The target is a toxin of the RelE/StbE family, part of a bacterial toxin-antitoxin module. The site spans its N-terminal strand and neighboring helices, where a hydrophobic patch lies among charged side chains. The binder is a nanobody, and residues are numbered sequentially along each chain. All structures and binding outcomes here were predicted by computer, and none was measured in an experiment.

Target sequence: MLKIKQTSQFKKDLKAAIRQNCDLNILEQVIDKLAKQEPLDKKHRDHALTGKLKKYRECHITSDWLLMYQVKEDVLVLSLARLGSHAKLLGM

Starting nanobody: QVQLQESGGGLVQPGGSLRLSCAASGFTFSTNSMNWVRQAPGEGREWVSSISWDGGVTYYADSVKGRFTIARDNVKNTLYLLMDSLKSDDTAVYYCARSSIIITEDPEEFDSWGQGTQVTVSS

Here is the predicted structure of the unmutated complex.
Amino acid sequence: MLKIKQTSQFKKDLKAAIRQNCDLNILEQVIDKLAKQEPLDKKHRDHALTGKLKKYRECHITSDWLLMYQVKEDVLVLSLARLGSHAKLLGM
Amino acid sequence: QVQLQESGGGLVQPGGSLRLSCAASGFTFSTNSMNWVRQAPGEGREWVSSISWDGGVTYYADSVKGRFTIARDNVKNTLYLLMDSLKSDDTAVYYCARSSIIITEDPEEFDSWGQGTQVTVSS
Repeated sequence: MLKIKQTSQFKKDLKAAIRQNCDLNILEQVIDKLAKQEPLDKKHRDHALTGKLKKYRECHITSDWLLMYQVKEDVLVLSLARLGSHAKLLGM
Repeated sequence: QVQLQESGGGLVQPGGSLRLSCAASGFTFSTNSMNWVRQAPGEGREWVSSISWDGGVTYYADSVKGRFTIARDNVKNTLYLLMDSLKSDDTAVYYCARSSIIITEDPEEFDSWGQGTQVTVSS
């Protein structure tokens, strides 16, 4: 199981997401599956990012909310990088 | 002011059981993940177990998995650690600690700590 870490930016994003009614139950379940290195359900559209962000992956918590994360396998870490709406994360 | 107070520690024989409690006040208990950490004499702090804000996700260190159970009561604002099949290696001061709504095993993410309760496993 991967050790769950949050970036400073993720902590800020999380505070905003809570105020904007992001579904915390779904977020918790997705993070738990990622930490266990289990595949996400197809509805979460988990995929690798490209270009400058190629070390990151992205998945949908809901249609309105995206989680950007990195798996650092050499140190067994799940790094939570960003959490935001489609509008906020467009062009990533 | 955030307050966490552990109780339920004591002296037990190997193979015995204890239930630790952590009474929480001064914050909204039900919006935080909660944690148990222990420190044996002369050792660093060792993460033991974590529970999510609603109790839906629990994590355990390999050293305690199958023997310890973390639980919470969000009505009574109390965190529990049920310890079974205790071994001498479980002898430590046990601390209750608060983290954010996101569950984690990393003690650097714990922002409030109790005073600790001593557990001693000795024949």

The starting design met the toxin through two loops, CDR2 and CDR3. Each trial made swaps in the reference, meaning the best design so far, and was compared with it.

## Trial 1: Gly56 and Ile102

G56A+I102F was predicted to be harmful. In CDR3, Ile102 had rested against the toxin's Gln6, Leu14, Leu27 and Ile31, while Gly56 in CDR2 had no steady partner. Both swaps added bulk, but the variant could not be placed reliably, leaving the cause open.

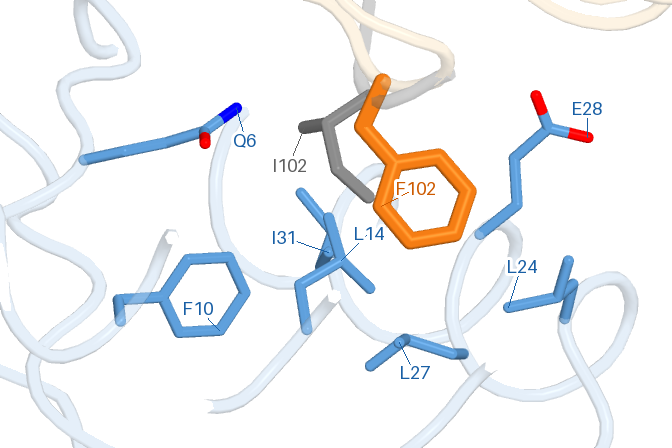
I102F near target Gln6, Leu14, Leu27 and Ile31, with the old side chain gray, the new one orange and target residues blue. Here and below, any dashes link polar atoms that lie close in one sampled model; some don't hold up in repeat predictions, and the text doesn't count them.

## Trial 2: Tyr59 and Ile101

With Y59N+I101D, predicted affinity fell sharply. Tyr59 in CDR2 had covered the toxin's Met1 and Ile4 and hydrogen-bonded to its Asp32, while Ile101 touched its Leu24. No dependable pose emerged. Losing a ring and putting a charge beside a leucine could both have been costly.

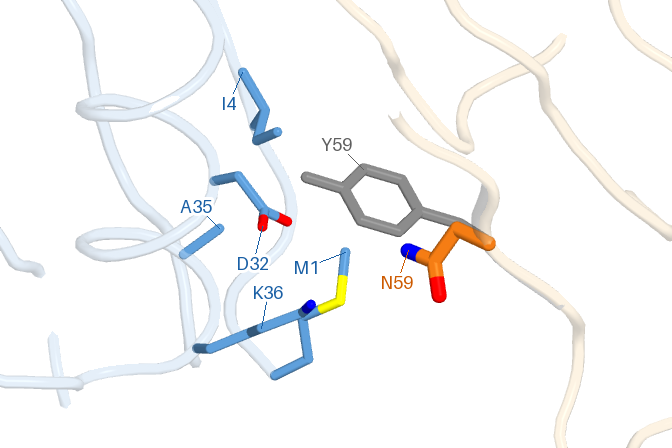
Y59N, laid onto the reference pose, near target Met1, Ile4 and Asp32.

## Trial 3: Ile102 and Glu105

I102F+E105R was predicted to bind far worse. It enlarged the side chain on the hydrophobic patch and reversed the charge of CDR3's Glu105, which had hydrogen-bonded to the backbone of target Ile4. The new contacts were too uncertain to read.

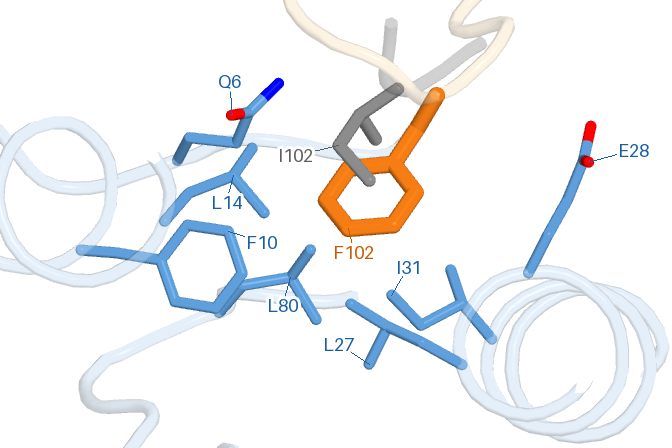
I102F among target Phe10, Leu14, Leu27 and Ile31.

## Trial 4: Trp53 and Thr104

W53H+T104F was predicted to be very harmful. Trp53 had leaned on target Asn25, and Thr104 had hydrogen-bonded to the backbone of target Ile4. Histidine offers less surface and phenylalanine has no hydroxyl, either of which might explain why no convincing complex appeared.

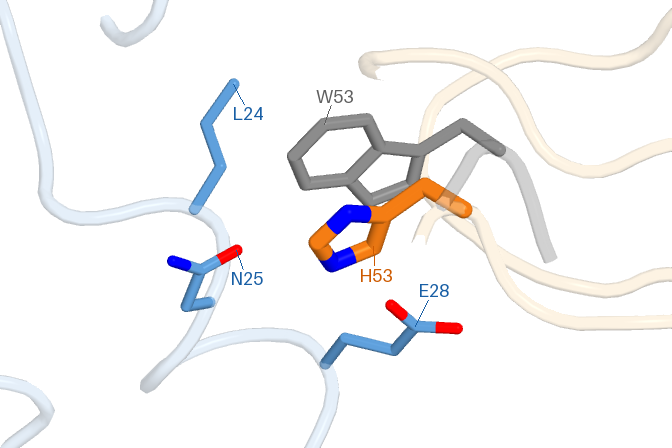
W53H beside target Leu24, Asn25 and Glu28.

## Trial 5: Gly56 and Ile101

G56A+I101L was predicted to bind better and became the reference. Where Ile101 had reached only the toxin's Leu24, Leu101 also met its Leu14 and Ile18. Leucine branches farther from the backbone, which may have suited this hydrophobic surface. Ala56 just grazed target Glu28, though its contribution could not be separated out.

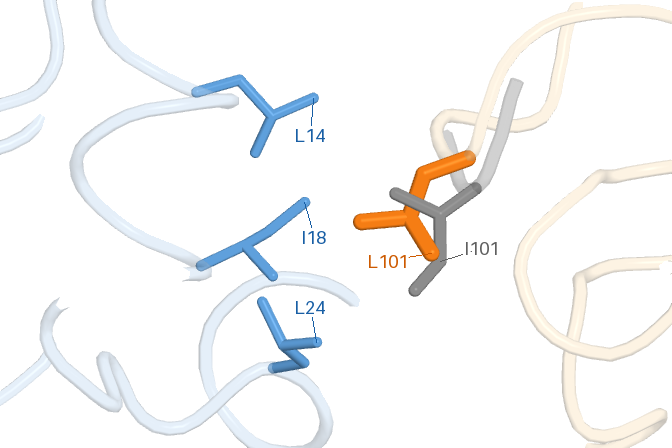
I101L with target Leu14, Ile18 and Leu24.

## Trial 6: Tyr59 and Ile103

Y59F+I103P sent predicted affinity steeply down. Phenylalanine lacked the hydroxyl that Tyr59 had offered target Asp32. Ile103 had only brushed target Ile4, but proline restricts the backbone and may have distorted CDR3. There was no trustworthy pose to check this against.

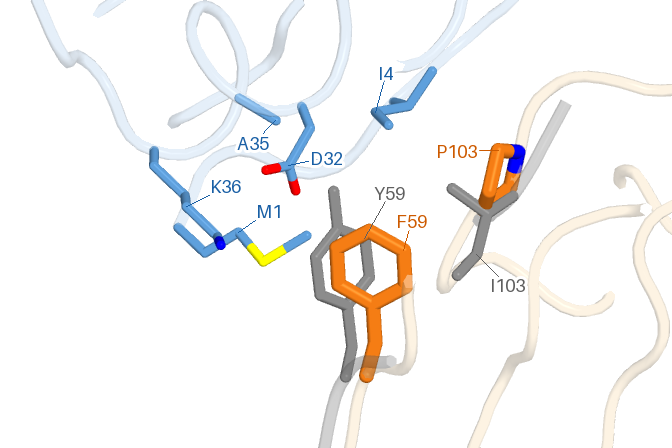
Y59F+I103P near target Met1, Ile4 and Asp32.

## Trial 7: Ile102 and Glu105

I102F+E105L was predicted to bind much worse. In the reference, Ile102 sat against the toxin's Gln6, Leu14 and Ile31, and Glu105 lay along its Lys3. Leucine removed a negative charge near that lysine, but with the variant's placement uncertain, neither swap could be singled out.

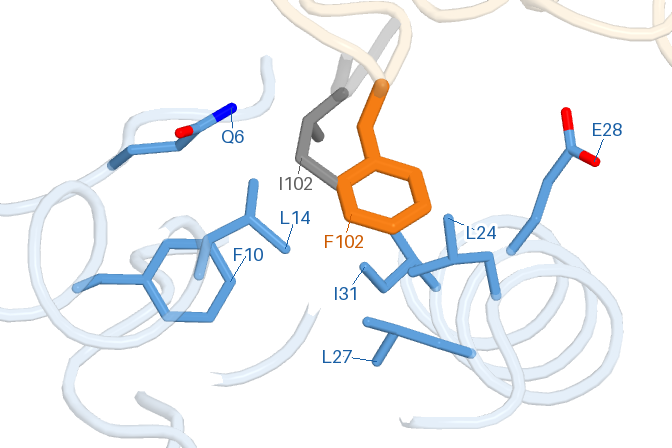
I102F beside target Gln6, Leu14 and Ile31.

## Trial 8: Ser52 and Asp106

S52N+D106Q was predicted to be strongly harmful. Ser52 had hydrogen-bonded to target Glu28, and Asp106 had formed a salt bridge with target Lys5. No clear binding mode remained. Asparagine may have fitted poorly in serine's place, and neutral glutamine cannot form a salt bridge.

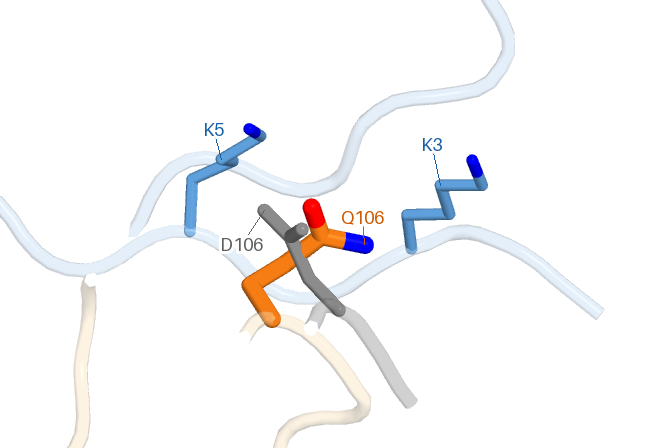
D106Q with target Lys3 and Lys5.

## Trial 9: Leu101 and Ile102

With L101Y+I102Q, predicted affinity dropped a long way. These CDR3 neighbors had together covered the toxin's Leu14, Ile18, Leu24 and Ile31. Polar groups were probably a poor match for that greasy surface, although the variant gave no reliable structure to show it.

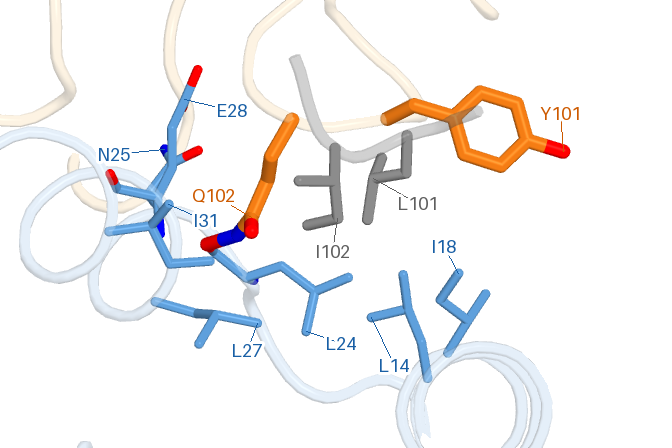
L101Y+I102Q among target Leu14, Ile18, Leu24 and Ile31.

## Trial 10: Tyr59 and Ser100

Y59F+S100G was predicted to bind worse. Phe59 stayed on the toxin's Met1 and Ile4 and reached its Lys36, but lost the hydrogen bond to its Asp32. In CDR3, Gly100 gave up serine's bond to target Gln6. Each swap removed a bonded hydroxyl, a plausible source of the decline.

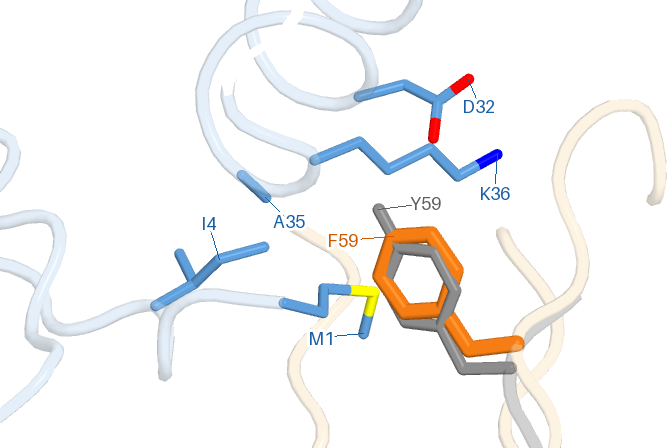
Y59F near target Met1, Ile4, Asp32 and Lys36.

## Trial 11: Asp54 and Glu105

D54G+E105Q was predicted to be helpful, and both swaps were carried forward. Asp54 in CDR2 had held a negative charge close to the toxin's Glu28. Gly54 instead hydrogen-bonded to that glutamate through its backbone, apparently replacing repulsion with attraction. Gln105 lay against target Met1, where Glu105 had touched target Lys3.

The pose also shifted. Trp53 reached target Leu14, while Leu101 left target Leu14 and Leu24, so the gain could not be assigned to one contact.

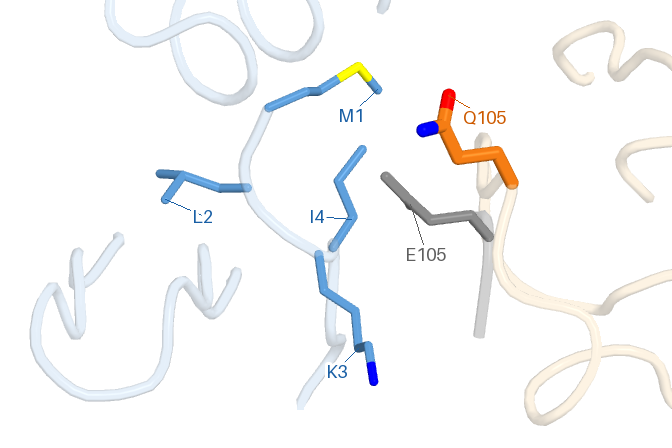
E105Q beside target Met1, Leu2, Lys3 and Ile4.

## Trial 12: Ser52 and Tyr59

S52Y+Y59F lowered predicted affinity. The nanobody adopted a different pose, with Tyr52 still touching target Glu28 but hydrogen-bonding to target Gln6 instead. Phe59 sat on the toxin's Ile4 and Gln6, away from its Met1 and Asp32. Losing these positions' bonds to the acidic helix may have outweighed the new contacts.

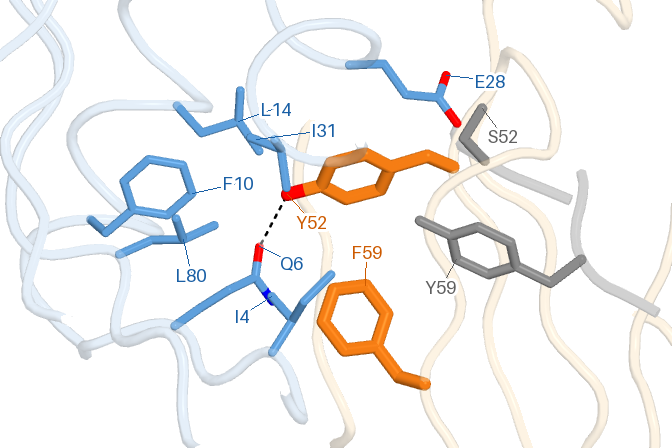
S52Y+Y59F with target Ile4, Gln6 and Glu28.

## Trial 13: Tyr59 and Ile102

Y59A+I102T was predicted to bind far worse. Ile102 had been nestled among the toxin's Leu14, Leu24, Leu27, Glu28 and Ile31, and Tyr59 had spanned its Met1 and Asp32. Shrinking both probably removed too much contact surface, and no credible pose was found.

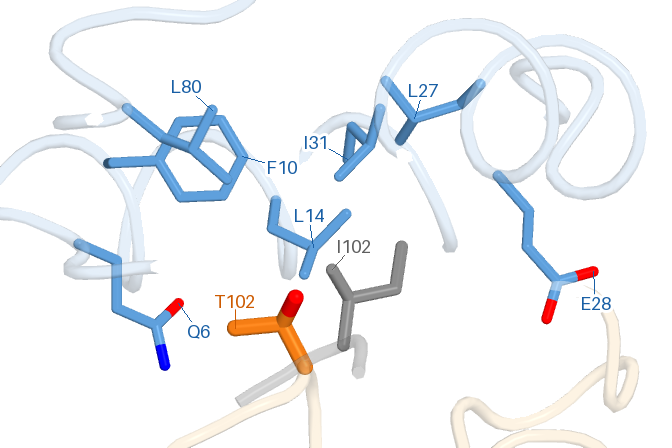
I102T among target Leu14, Leu27, Glu28 and Ile31.

## Trial 14: Ser52 and Ile103

S52G+I103V was predicted to be very harmful. Gly52 lost serine's hydrogen bond to target Glu28, and the bond from Gly54 went too. Val103, like the isoleucine before it, made only glancing contact. CDR3 gained hydrogen bonds to the toxin's N-terminal backbone, but these seemingly could not offset a looser CDR2.

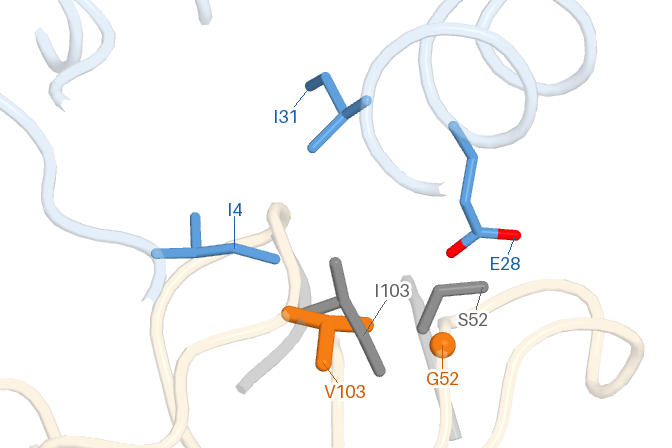
S52G+I103V near target Ile4, Glu28 and Ile31.

## Trial 15: Ile102 and Asp106

With I102F+D106N, predicted affinity fell. In a shifted pose, Phe102 kept the toxin's Glu28 and Ile31 but lost the nearby leucines and the backbone hydrogen bond to its Gln6. Asn106 had no steady partner, whereas Asp106 had formed a salt bridge with target Lys3. Either loss could have mattered.

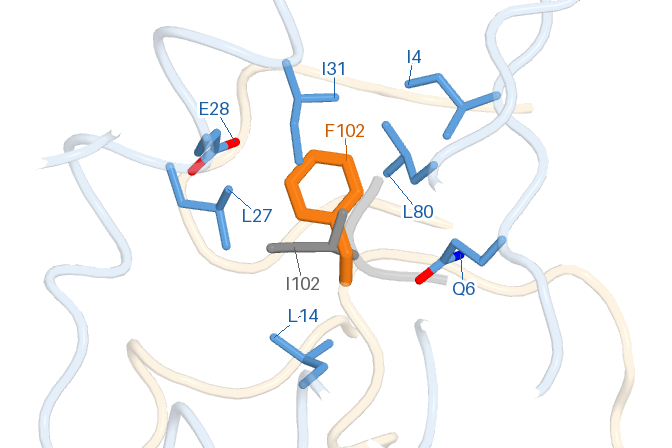
I102F with target Gln6, Leu14, Glu28 and Ile31.

## Trial 16: Trp53 and Tyr59

W53R+Y59N was predicted to bind much worse. Arg53 formed a salt bridge with target Glu28 and a hydrogen bond to target Asn25, and Asn59 still bonded to target Asp32. However, the pose shifted, the ring on target Leu14 was gone, and Ser52 and Gly54 both released the glutamate. The salt bridge may have been poor compensation for that network.

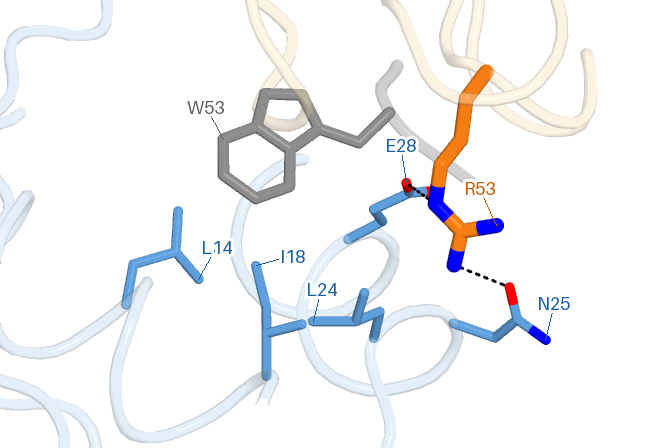
W53R near target Leu14, Leu24, Asn25 and Glu28.

## Trial 17: Leu101 and Gln105

L101T+Q105R caused a large fall in predicted affinity. Leu101 had been touching target Gln6, and Gln105 target Met1. Threonine shortened the first side chain, and arginine may have been repelled by the toxin's lysine-rich strand, but the variant's pose was too uncertain to tell.

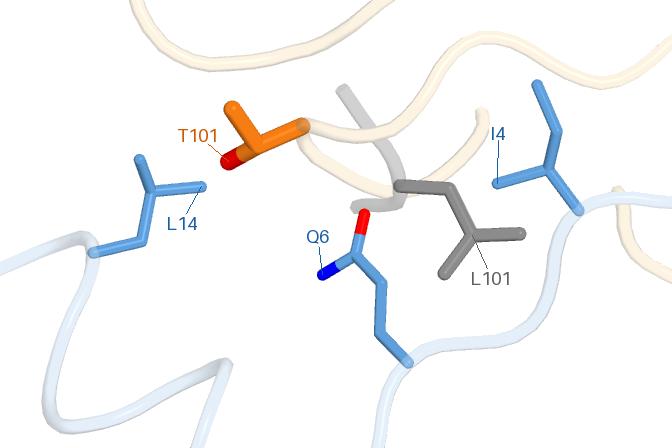
L101T, laid onto the reference pose, near target Ile4, Gln6 and Leu14.

## Trial 18: Trp53 and Ile102

With W53F+I102F, predicted affinity rose, and the variant became the reference. Phe53 kept tryptophan's contact with target Leu14 and added target Ile18. Phe102 left the toxin's leucines but lay against its Glu28 and Ile31, retaining the backbone bond to its Gln6.

As the pose shifted, Thr31 in CDR1 reached target Ile18, Gly55 bonded to target Glu28, and Tyr59 traded its bond to target Asp32 for one to the backbone of target Leu2. Every earlier pairing with I102F had lost ground, which suggests that its value depended on the surrounding residues.

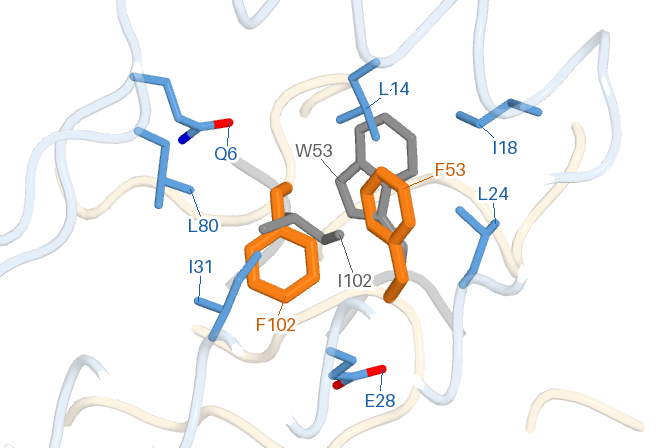
W53F+I102F among target Gln6, Leu14, Ile18, Glu28 and Ile31.

## The design and its interface

The best design carried W53F+D54G+G56A+I101L+I102F+E105Q. It was predicted to bind far better than the start, with a confidently modelled interface.

Final nanobody: QVQLQESGGGLVQPGGSLRLSCAASGFTFSTNSMNWVRQAPGEGREWVSSISFGGAVTYYADSVKGRFTIARDNVKNTLYLLMDSLKSDDTAVYYCARSSLFITQDPEEFDSWGQGTQVTVSS

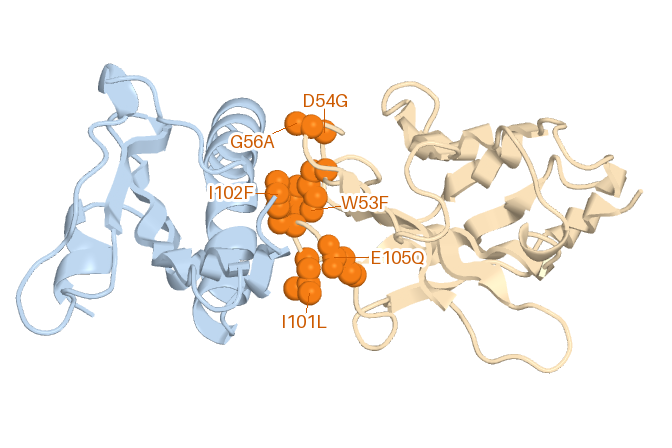
The whole final complex, with the target pale blue, the binder pale orange and side chains that differ from the start as orange spheres.

The predictions favored a CDR2 that surrounds the toxin's Glu28 with small, uncharged residues: a serine hydroxyl at 52 and backbone hydrogen bonds from Gly54, Gly55 and Ala56. They also favored hydrophobic cover for the helices, with Phe53 on target Leu14 and Ile18, Phe102 on target Ile31, and Leu101 along target Lys11, which also paired with the nanobody's Glu109. Along the toxin's N-terminal stretch, the preferred residues were Tyr59, with both ring and hydroxyl, Ile103 and a neutral Gln105.

Because swaps came in pairs, the warnings for single positions are inferences. The predictions argued against an acid at 54, arginine at 53 or 105, polar side chains at 101 and 102, and replacing Ser52, Tyr59 or Asp106. Phenylalanine at 102 was favored only alongside phenylalanine at 53.